Edits to a nanobody designed against a bacterial HicB-like antitoxin

The target is a bacterial protein containing a HicB-like antitoxin domain.

Target sequence: MERTYIGLIHKEPNSDYGVSFPDFPGCITAGDTLERARTMAAEALAIHIEGMASSGLEIPKPSSADAVVAHPDACDAIALVVVKALPEYAELQESP

Starting nanobody, numbered sequentially along the chain: EVQLVESGGGLVQAGGSLRLSCVASGITLRDRFLAWYRQPPGNERDWVATIGGGWTFYADSVKGRFTVSRDNAKNTLYLQMNSLEPEDTATYYCWDQFLQIWGQGTLVTVSS

A model of the two together, with the target as the first chain:
Amino acid sequence: MERTYIGLIHKEPNSDYGVSFPDFPGCITAGDTLERARTMAAEALAIHIEGMASSGLEIPKPSSADAVVAHPDACDAIALVVVKALPEYAELQESP
Amino acid sequence: EVQLVESGGGLVQAGGSLRLSCVASGITLRDRFLAWYRQPPGNERDWVATIGGGWTFYADSVKGRFTVSRDNAKNTLYLQMNSLEPEDTATYYCWDQFLQIWGQGTLVTVSS
Repeated sequence: MERTYIGLIHKEPNSDYGVSFPDFPGCITAGDTLERARTMAAEALAIHIEGMASSGLEIPKPSSADAVVAHPDACDAIALVVVKALPEYAELQESP
Repeated sequence: EVQLVESGGGLVQAGGSLRLSCVASGITLRDRFLAWYRQPPGNERDWVATIGGGWTFYADSVKGRFTVSRDNAKNTLYLQMNSLEPEDTATYYCWDQFLQIWGQGTLVTVSS
């Protein structure tokens, strides 16, 4: 089932646009523009979830927008990104 | 073959400091997103810190005490741990986000 996660976008002088996901500690990426950061966020989340699933880890359910805004990292975020976590690749794999 | 090998763990008293190293072979660490995770005894593996894209990110429990860094010439990832507390006791792993590969781990024990 498709889930929607919220990522936080950060920017500092001389950095890329960094993206972090409160629901996935350690799922971090960046892009040199806002648009590329949003694209990289979707790719990074998909890879991170695939890695967690292949390791037998439970995938966390999405936090509410209120919970994301309350996260300590949100205070210096410049934007949010909404990312659908659809294992399109996994849904096409054959099951017994 | 790509390998990540952690070292620098050991026994340290509370309030002490330790620096962990993660040496990579088979890949170049420059421009990669690399992380430290830790697994406390009897618990799940927790994210500690990530470096990449000109950023360093830290779990709240270690902010201000731990510093992640990279030496591209030595192809090595570091974790400087200061003001260590007994709850920092864990096996520490380095991790490459893109390849989804882990090192073997290095044990850190913080005595009270």

All structures and changes in binding described here are computed predictions, not measurements.

The first candidate carries Gly53Arg in the binder's CDR2, and its predicted affinity for the target decreases sharply. Gly53 only grazes target Asp16 and Ala30, and with arginine the complex cannot be modelled reliably. A nearby aspartate might seem to invite a positive charge, but there is probably too little room for a long side chain.

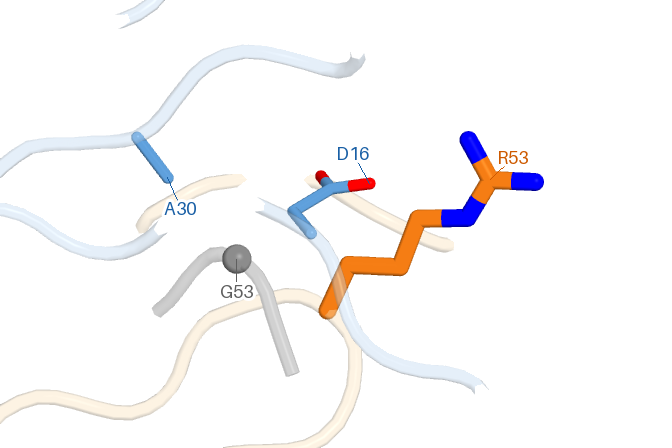
Gly53Arg beside target Asp16 and Ala30, with the old side chain in gray, the new one in orange and target residues in blue. Dashes in these pictures mark polar contacts in a single prediction; the text goes by what most predictions agree on, which may be fewer bonds.

Modelling places Trp95Glu, at the base of CDR3, below the starting design. Trp95 makes only glancing contact with target His48, and the variant has no dependable pose. So light a contact explains little, and the tryptophan may instead support the binder's own structure.

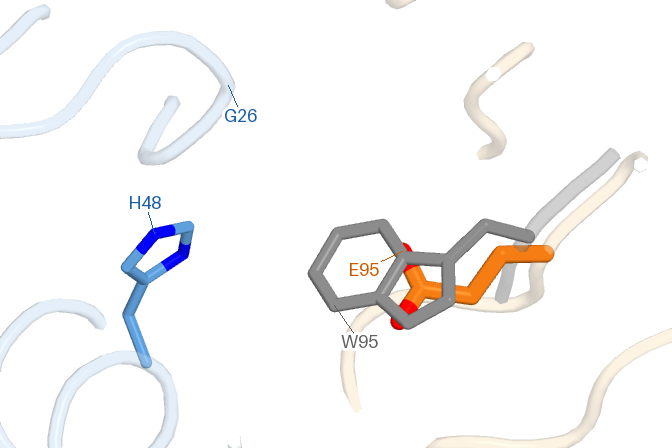
Trp95Glu with target Gly26 and His48.

The binder bearing Phe57Leu in CDR2 is predicted to stick to the target less well than the starting design. Both side chains rest against Ile28, on a target strand. Since the contact survives, the loss may reflect leucine covering this hydrophobic residue less fully than an aromatic ring does.

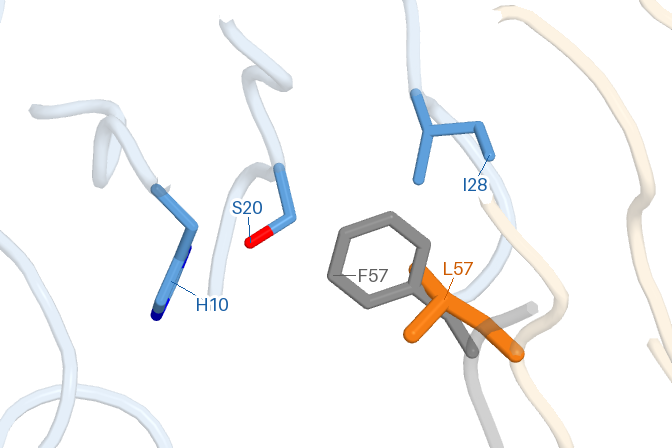
Phe57Leu with target His10, Ser20 and Ile28.

The Trp55Ser variant's predicted affinity decreases. In CDR2, Trp55 lies against target His10, Lys11, Glu12, Ser15 and Gly18 and hydrogen-bonds to the backbone of Asp16. With serine, the binder's position becomes uncertain, plausibly because a small polar side chain leaves this patch uncovered.

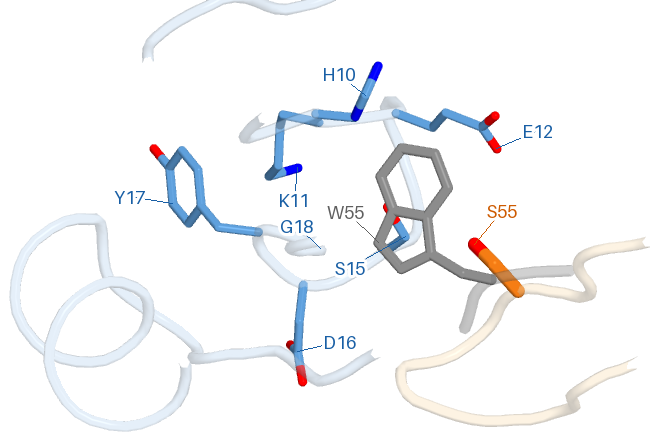
Trp55Ser with target His10 to Glu12 and Ser15 to Gly18.

The candidate combining Phe33Met in CDR1 with Gly54Arg in CDR2 falls far below the starting design in the predictions. Phe33 normally covers the target strand at Ile28, Thr29 and Ala30, while Gly54 just brushes Ser15. No reliable complex emerges, and the loss cannot be assigned to either edit alone.

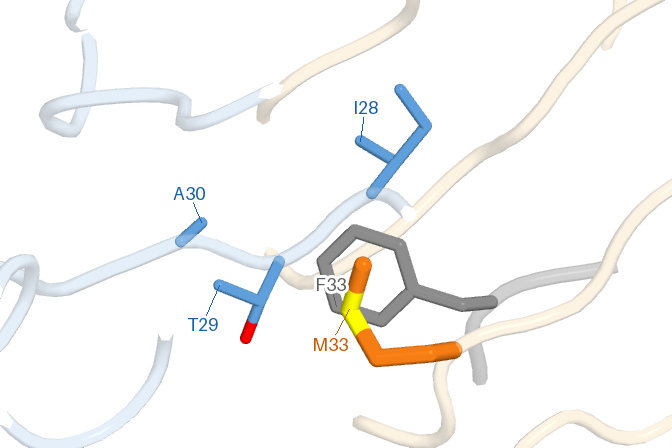
Phe33Met with target Ile28, Thr29 and Ala30.

With Phe33Lys alone, the binder is expected to hold the target much more weakly. The ring that covers target Ile28 to Ala30 gives way to a flexible, charged side chain, and no clear binding arrangement remains. Burying a charge against this uncharged stretch is probably costly.

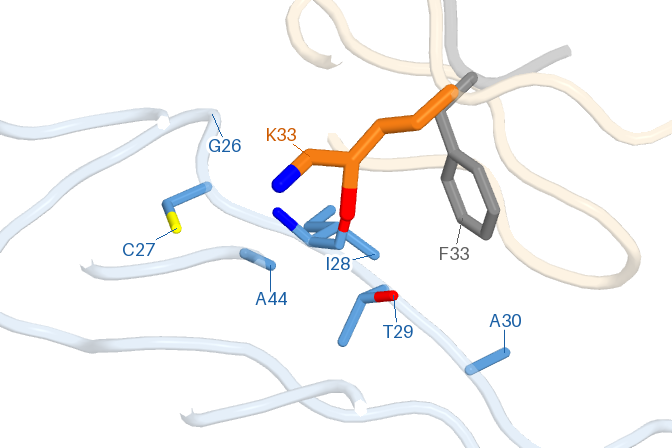
Phe33Lys with target Gly26 to Ala30 and Ala44.

For Arg30Ser with Trp55Phe, predicted affinity is roughly maintained, and the starting design remains the best design so far. Position 30 in CDR1 has no persistent target contact as either residue. Phe55 retains the packing on target His10, Lys11, Glu12, Ser15 and Gly18 but lacks the hydrogen bond to Asp16. That bond therefore seems dispensable, unless the other edit masks its loss.

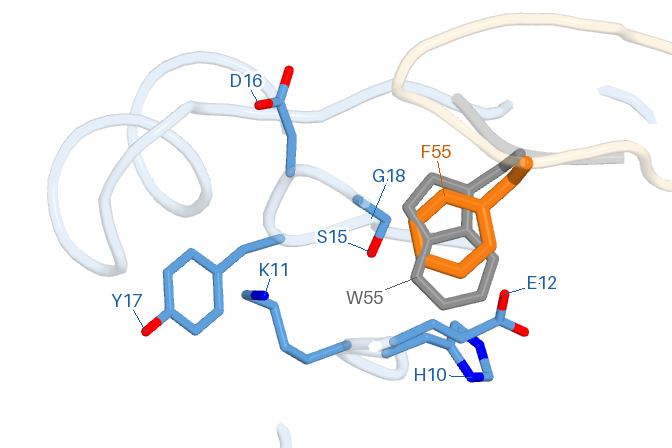
Trp55Phe with target His10 to Glu12 and Ser15 to Gly18.

Modelling puts the pair Phe33Val and Phe57Ile far below the starting design. Both original rings contact target Ile28, and the variant cannot be placed with confidence. Replacing them together with smaller, branched side chains may leave that residue poorly enclosed, although their separate effects are unknown.

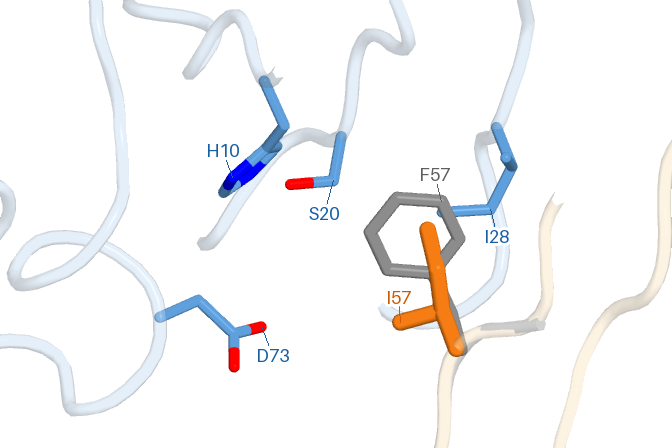
Phe57Ile, laid onto the earlier design's pose, with target His10, Ser20, Ile28 and Asp73.

The binder bearing Gln100His in CDR3 is predicted to bind less well than the starting design. Gln100 leans on Ile47 in a target helix, whereas the histidine variant has no well-defined pose. A rigid ring may fit here less readily than a flexible amide.

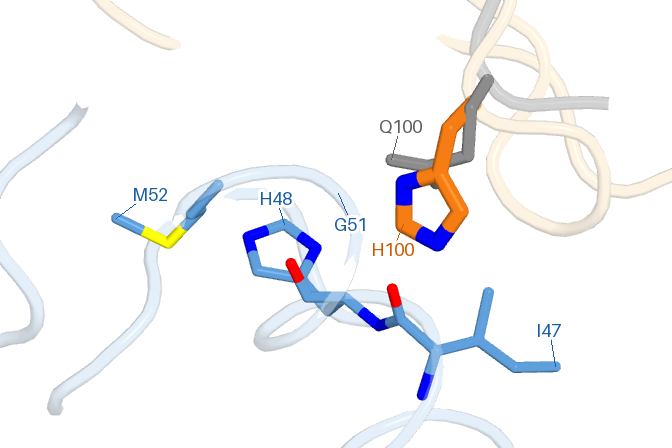
Gln100His with target Ile47, His48, Gly51 and Met52.

The Trp55Leu variant's predicted affinity increases, making it the best design so far, and the edit is carried forward. Leucine stays against target His10, Glu12 and Ser15 but gives up Lys11, Gly18 and the hydrogen bond to Asp16. In this model, the backbone of binder Gly53 hydrogen-bonds to that of Asp16. A compact hydrophobic side chain may let CDR2 settle more closely while still providing cover that serine cannot.

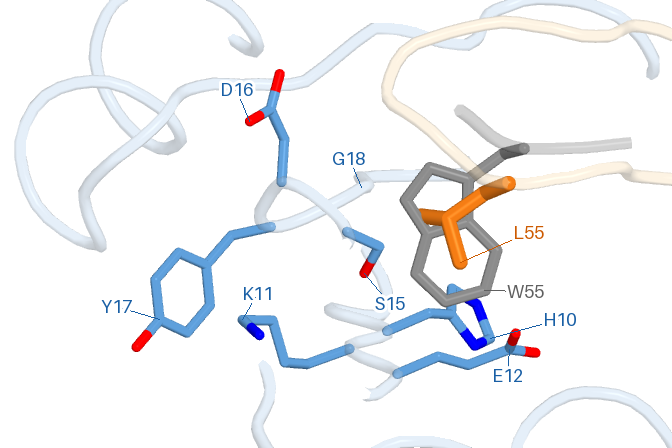
Trp55Leu with target His10 to Glu12 and Ser15 to Gly18.

On this background, Gly53Leu is computed to rank far below the best design so far. The backbone hydrogen bond to target Asp16 persists, and leucine adds packing against the same residue, so the contacts alone do not explain the loss. As with arginine, a side chain here may crowd the interface or strain a loop shape that glycine allows.

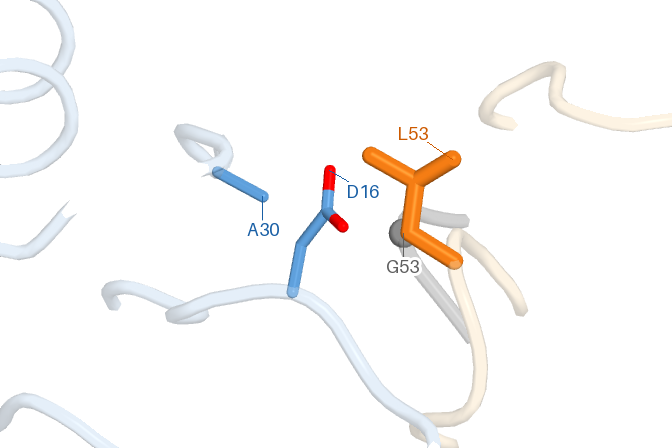
Gly53Leu with target Asp16 and Ala30.

The binder bearing Leu55Asn and Gln97Leu is expected to stick far less well than the best design so far. Leu55 provides nonpolar cover for target His10, Glu12 and Ser15, and Gln97 in CDR3 hydrogen-bonds to the backbone of target Ile28. The variant's placement is unresolved. Asparagine is polar and a leucine side chain cannot hydrogen-bond, so either edit could be responsible.

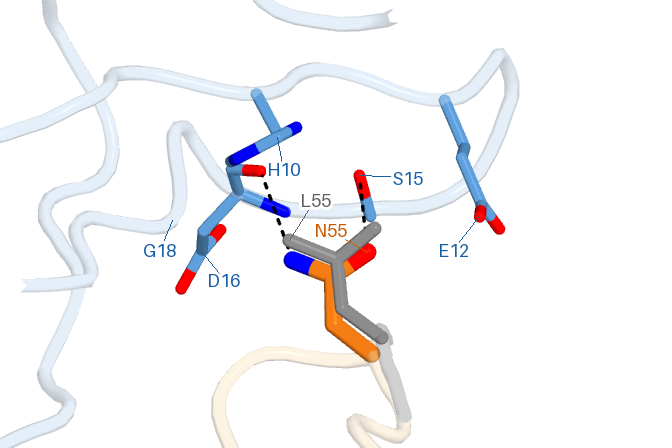
Leu55Asn with target His10, Glu12, Ser15, Asp16 and Gly18.

The Gln97Tyr variant's predicted affinity drops steeply. Tyrosine packs against target Ile28 and Thr29 in place of glutamine's hydrogen bond, and the binder shifts. Binder Asp31 gains contacts with target Asn14 and Ser15 and a backbone hydrogen bond to Asp16. However, binder Phe33 leaves Ile28 and Thr29, and Gly53 loses its bond to Asp16. The bulky ring appears to displace a better arrangement.

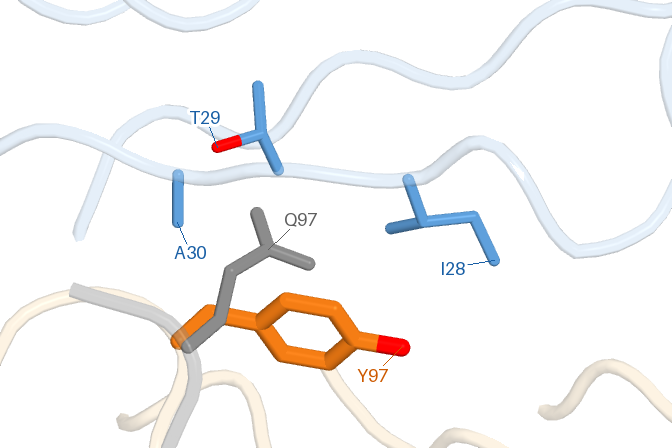
Gln97Tyr with target Ile28, Thr29 and Ala30, the old binder laid onto the new pose.

Modelling places Thr50Phe with Gly53His, both in CDR2, far below the best design so far. Thr50 sits against target Ile28 and Gly53 bonds to the Asp16 backbone, but the variant yields no trustworthy pose. Both edits add bulk. The result agrees with the other Gly53 replacements and says little about Phe50 itself.

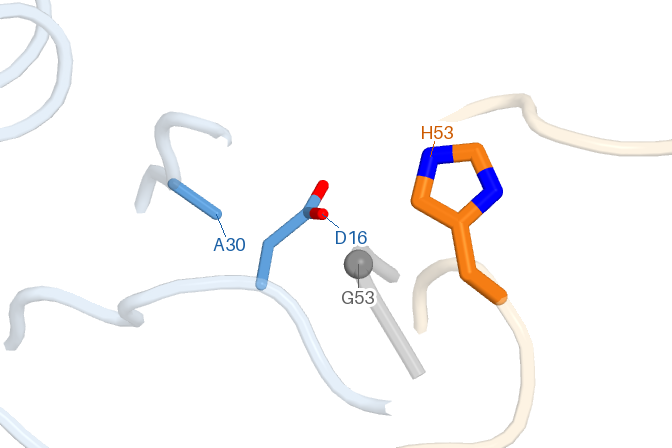
Gly53His, laid onto the earlier design's pose, with target Asp16 and Ala30.

The binder bearing Phe33Leu and Phe57Trp is predicted to stick better than the best design so far, and both edits are retained. Leu33 keeps target Thr29 but releases Ile28 and Ala30. At position 57, where phenylalanine by now touches target His10, Ser20 and Ile28, tryptophan lies on Gly18 and Ile28. An unfavorable approach of binder Asp60 to target Asp73 also disappears in this model. The broad indole may suit the flat surface at Gly18, but neither edit is tested alone.

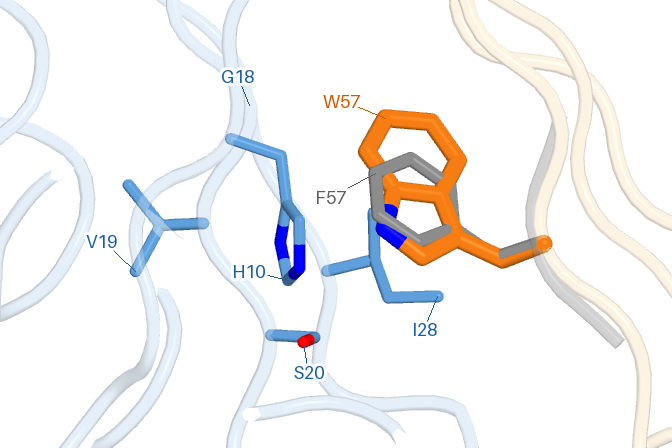
Phe57Trp with target His10, Gly18, Val19, Ser20 and Ile28.

The Gln100Asp variant's predicted affinity decreases greatly. Gln100 no longer has a stable target contact in the best design so far, yet aspartate leaves the complex poorly defined. Lost contacts thus offer no explanation, although added negative charge may be unwelcome near this acidic target.

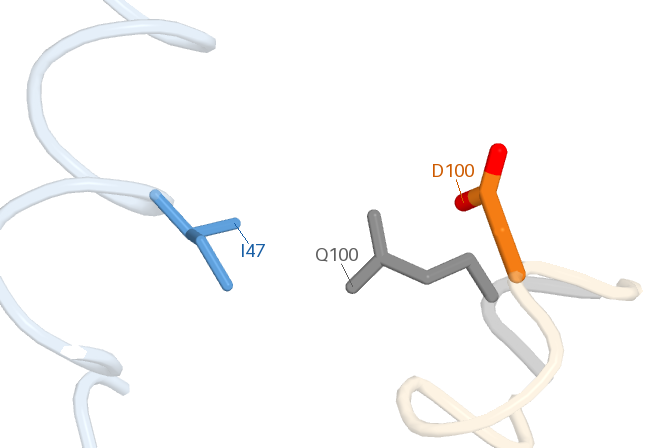
Gln100Asp, laid onto the earlier design's pose, with target Ile47.

Modelling places Phe98Gly in CDR3 above the best design so far, and the edit is kept. Neither residue makes lasting contact with the target, so any benefit is presumably indirect, perhaps through greater freedom of the loop beside Gln97.

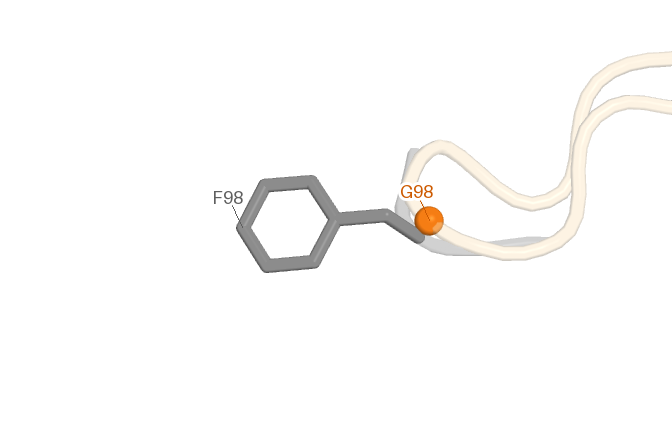
Phe98Gly, with no target residue close enough to be drawn.

The best design overall combines Phe33Leu, Trp55Leu, Phe57Trp and Phe98Gly. It is predicted to bind far better than the starting design, with a confidently modelled interface.

Final sequence: EVQLVESGGGLVQAGGSLRLSCVASGITLRDRLLAWYRQPPGNERDWVATIGGGLTWYADSVKGRFTVSRDNAKNTLYLQMNSLEPEDTATYYCWDQGLQIWGQGTLVTVSS

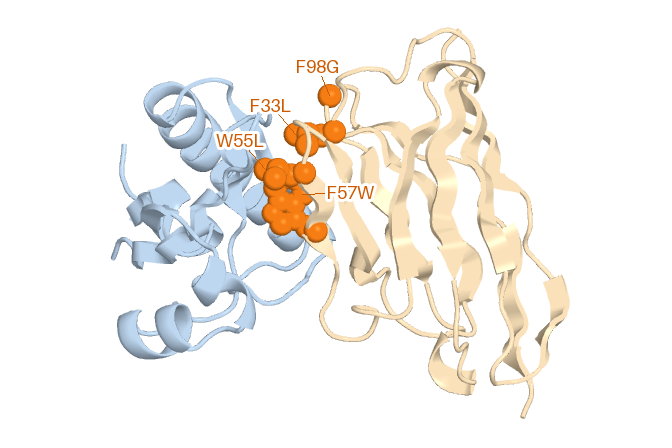
The final complex, with the target in pale blue, the binder in pale orange and the side chains that differ from the start as orange spheres.

The predictions favor a binder that encloses the target strand around Ile28. Binder Trp47, Thr50 and Trp57 pack against that residue, Gln97 hydrogen-bonds to its backbone, and Leu33 covers neighboring Thr29. Position 57 appears to need an aromatic ring, position 33 a hydrophobic side chain such as phenylalanine or leucine, and position 97 the hydrogen bonding of glutamine. At the target loop spanning Glu12 to Asp16, the models prefer leucine at binder position 55 and glycine at 53, whose backbone pairs with Asp16.

The unedited framework completes the modelled interface. Binder Trp47 also covers target Pro25 and Gly26, Glu44 rests on target Leu57, and Lys63 forms a salt bridge with target Asp73, although binder Asp60 again lies close to that like charge. In CDR3, the predictions favor keeping Trp95 and Gln100, with glycine at 98. They argue against bulk at 53 or 97, lysine at 33, a small polar residue at 55, and acidic residues at 95 or 100. Extra contacts are not in themselves a gain, and those that disturb the fit around target Ile28 and Asp16 are best avoided.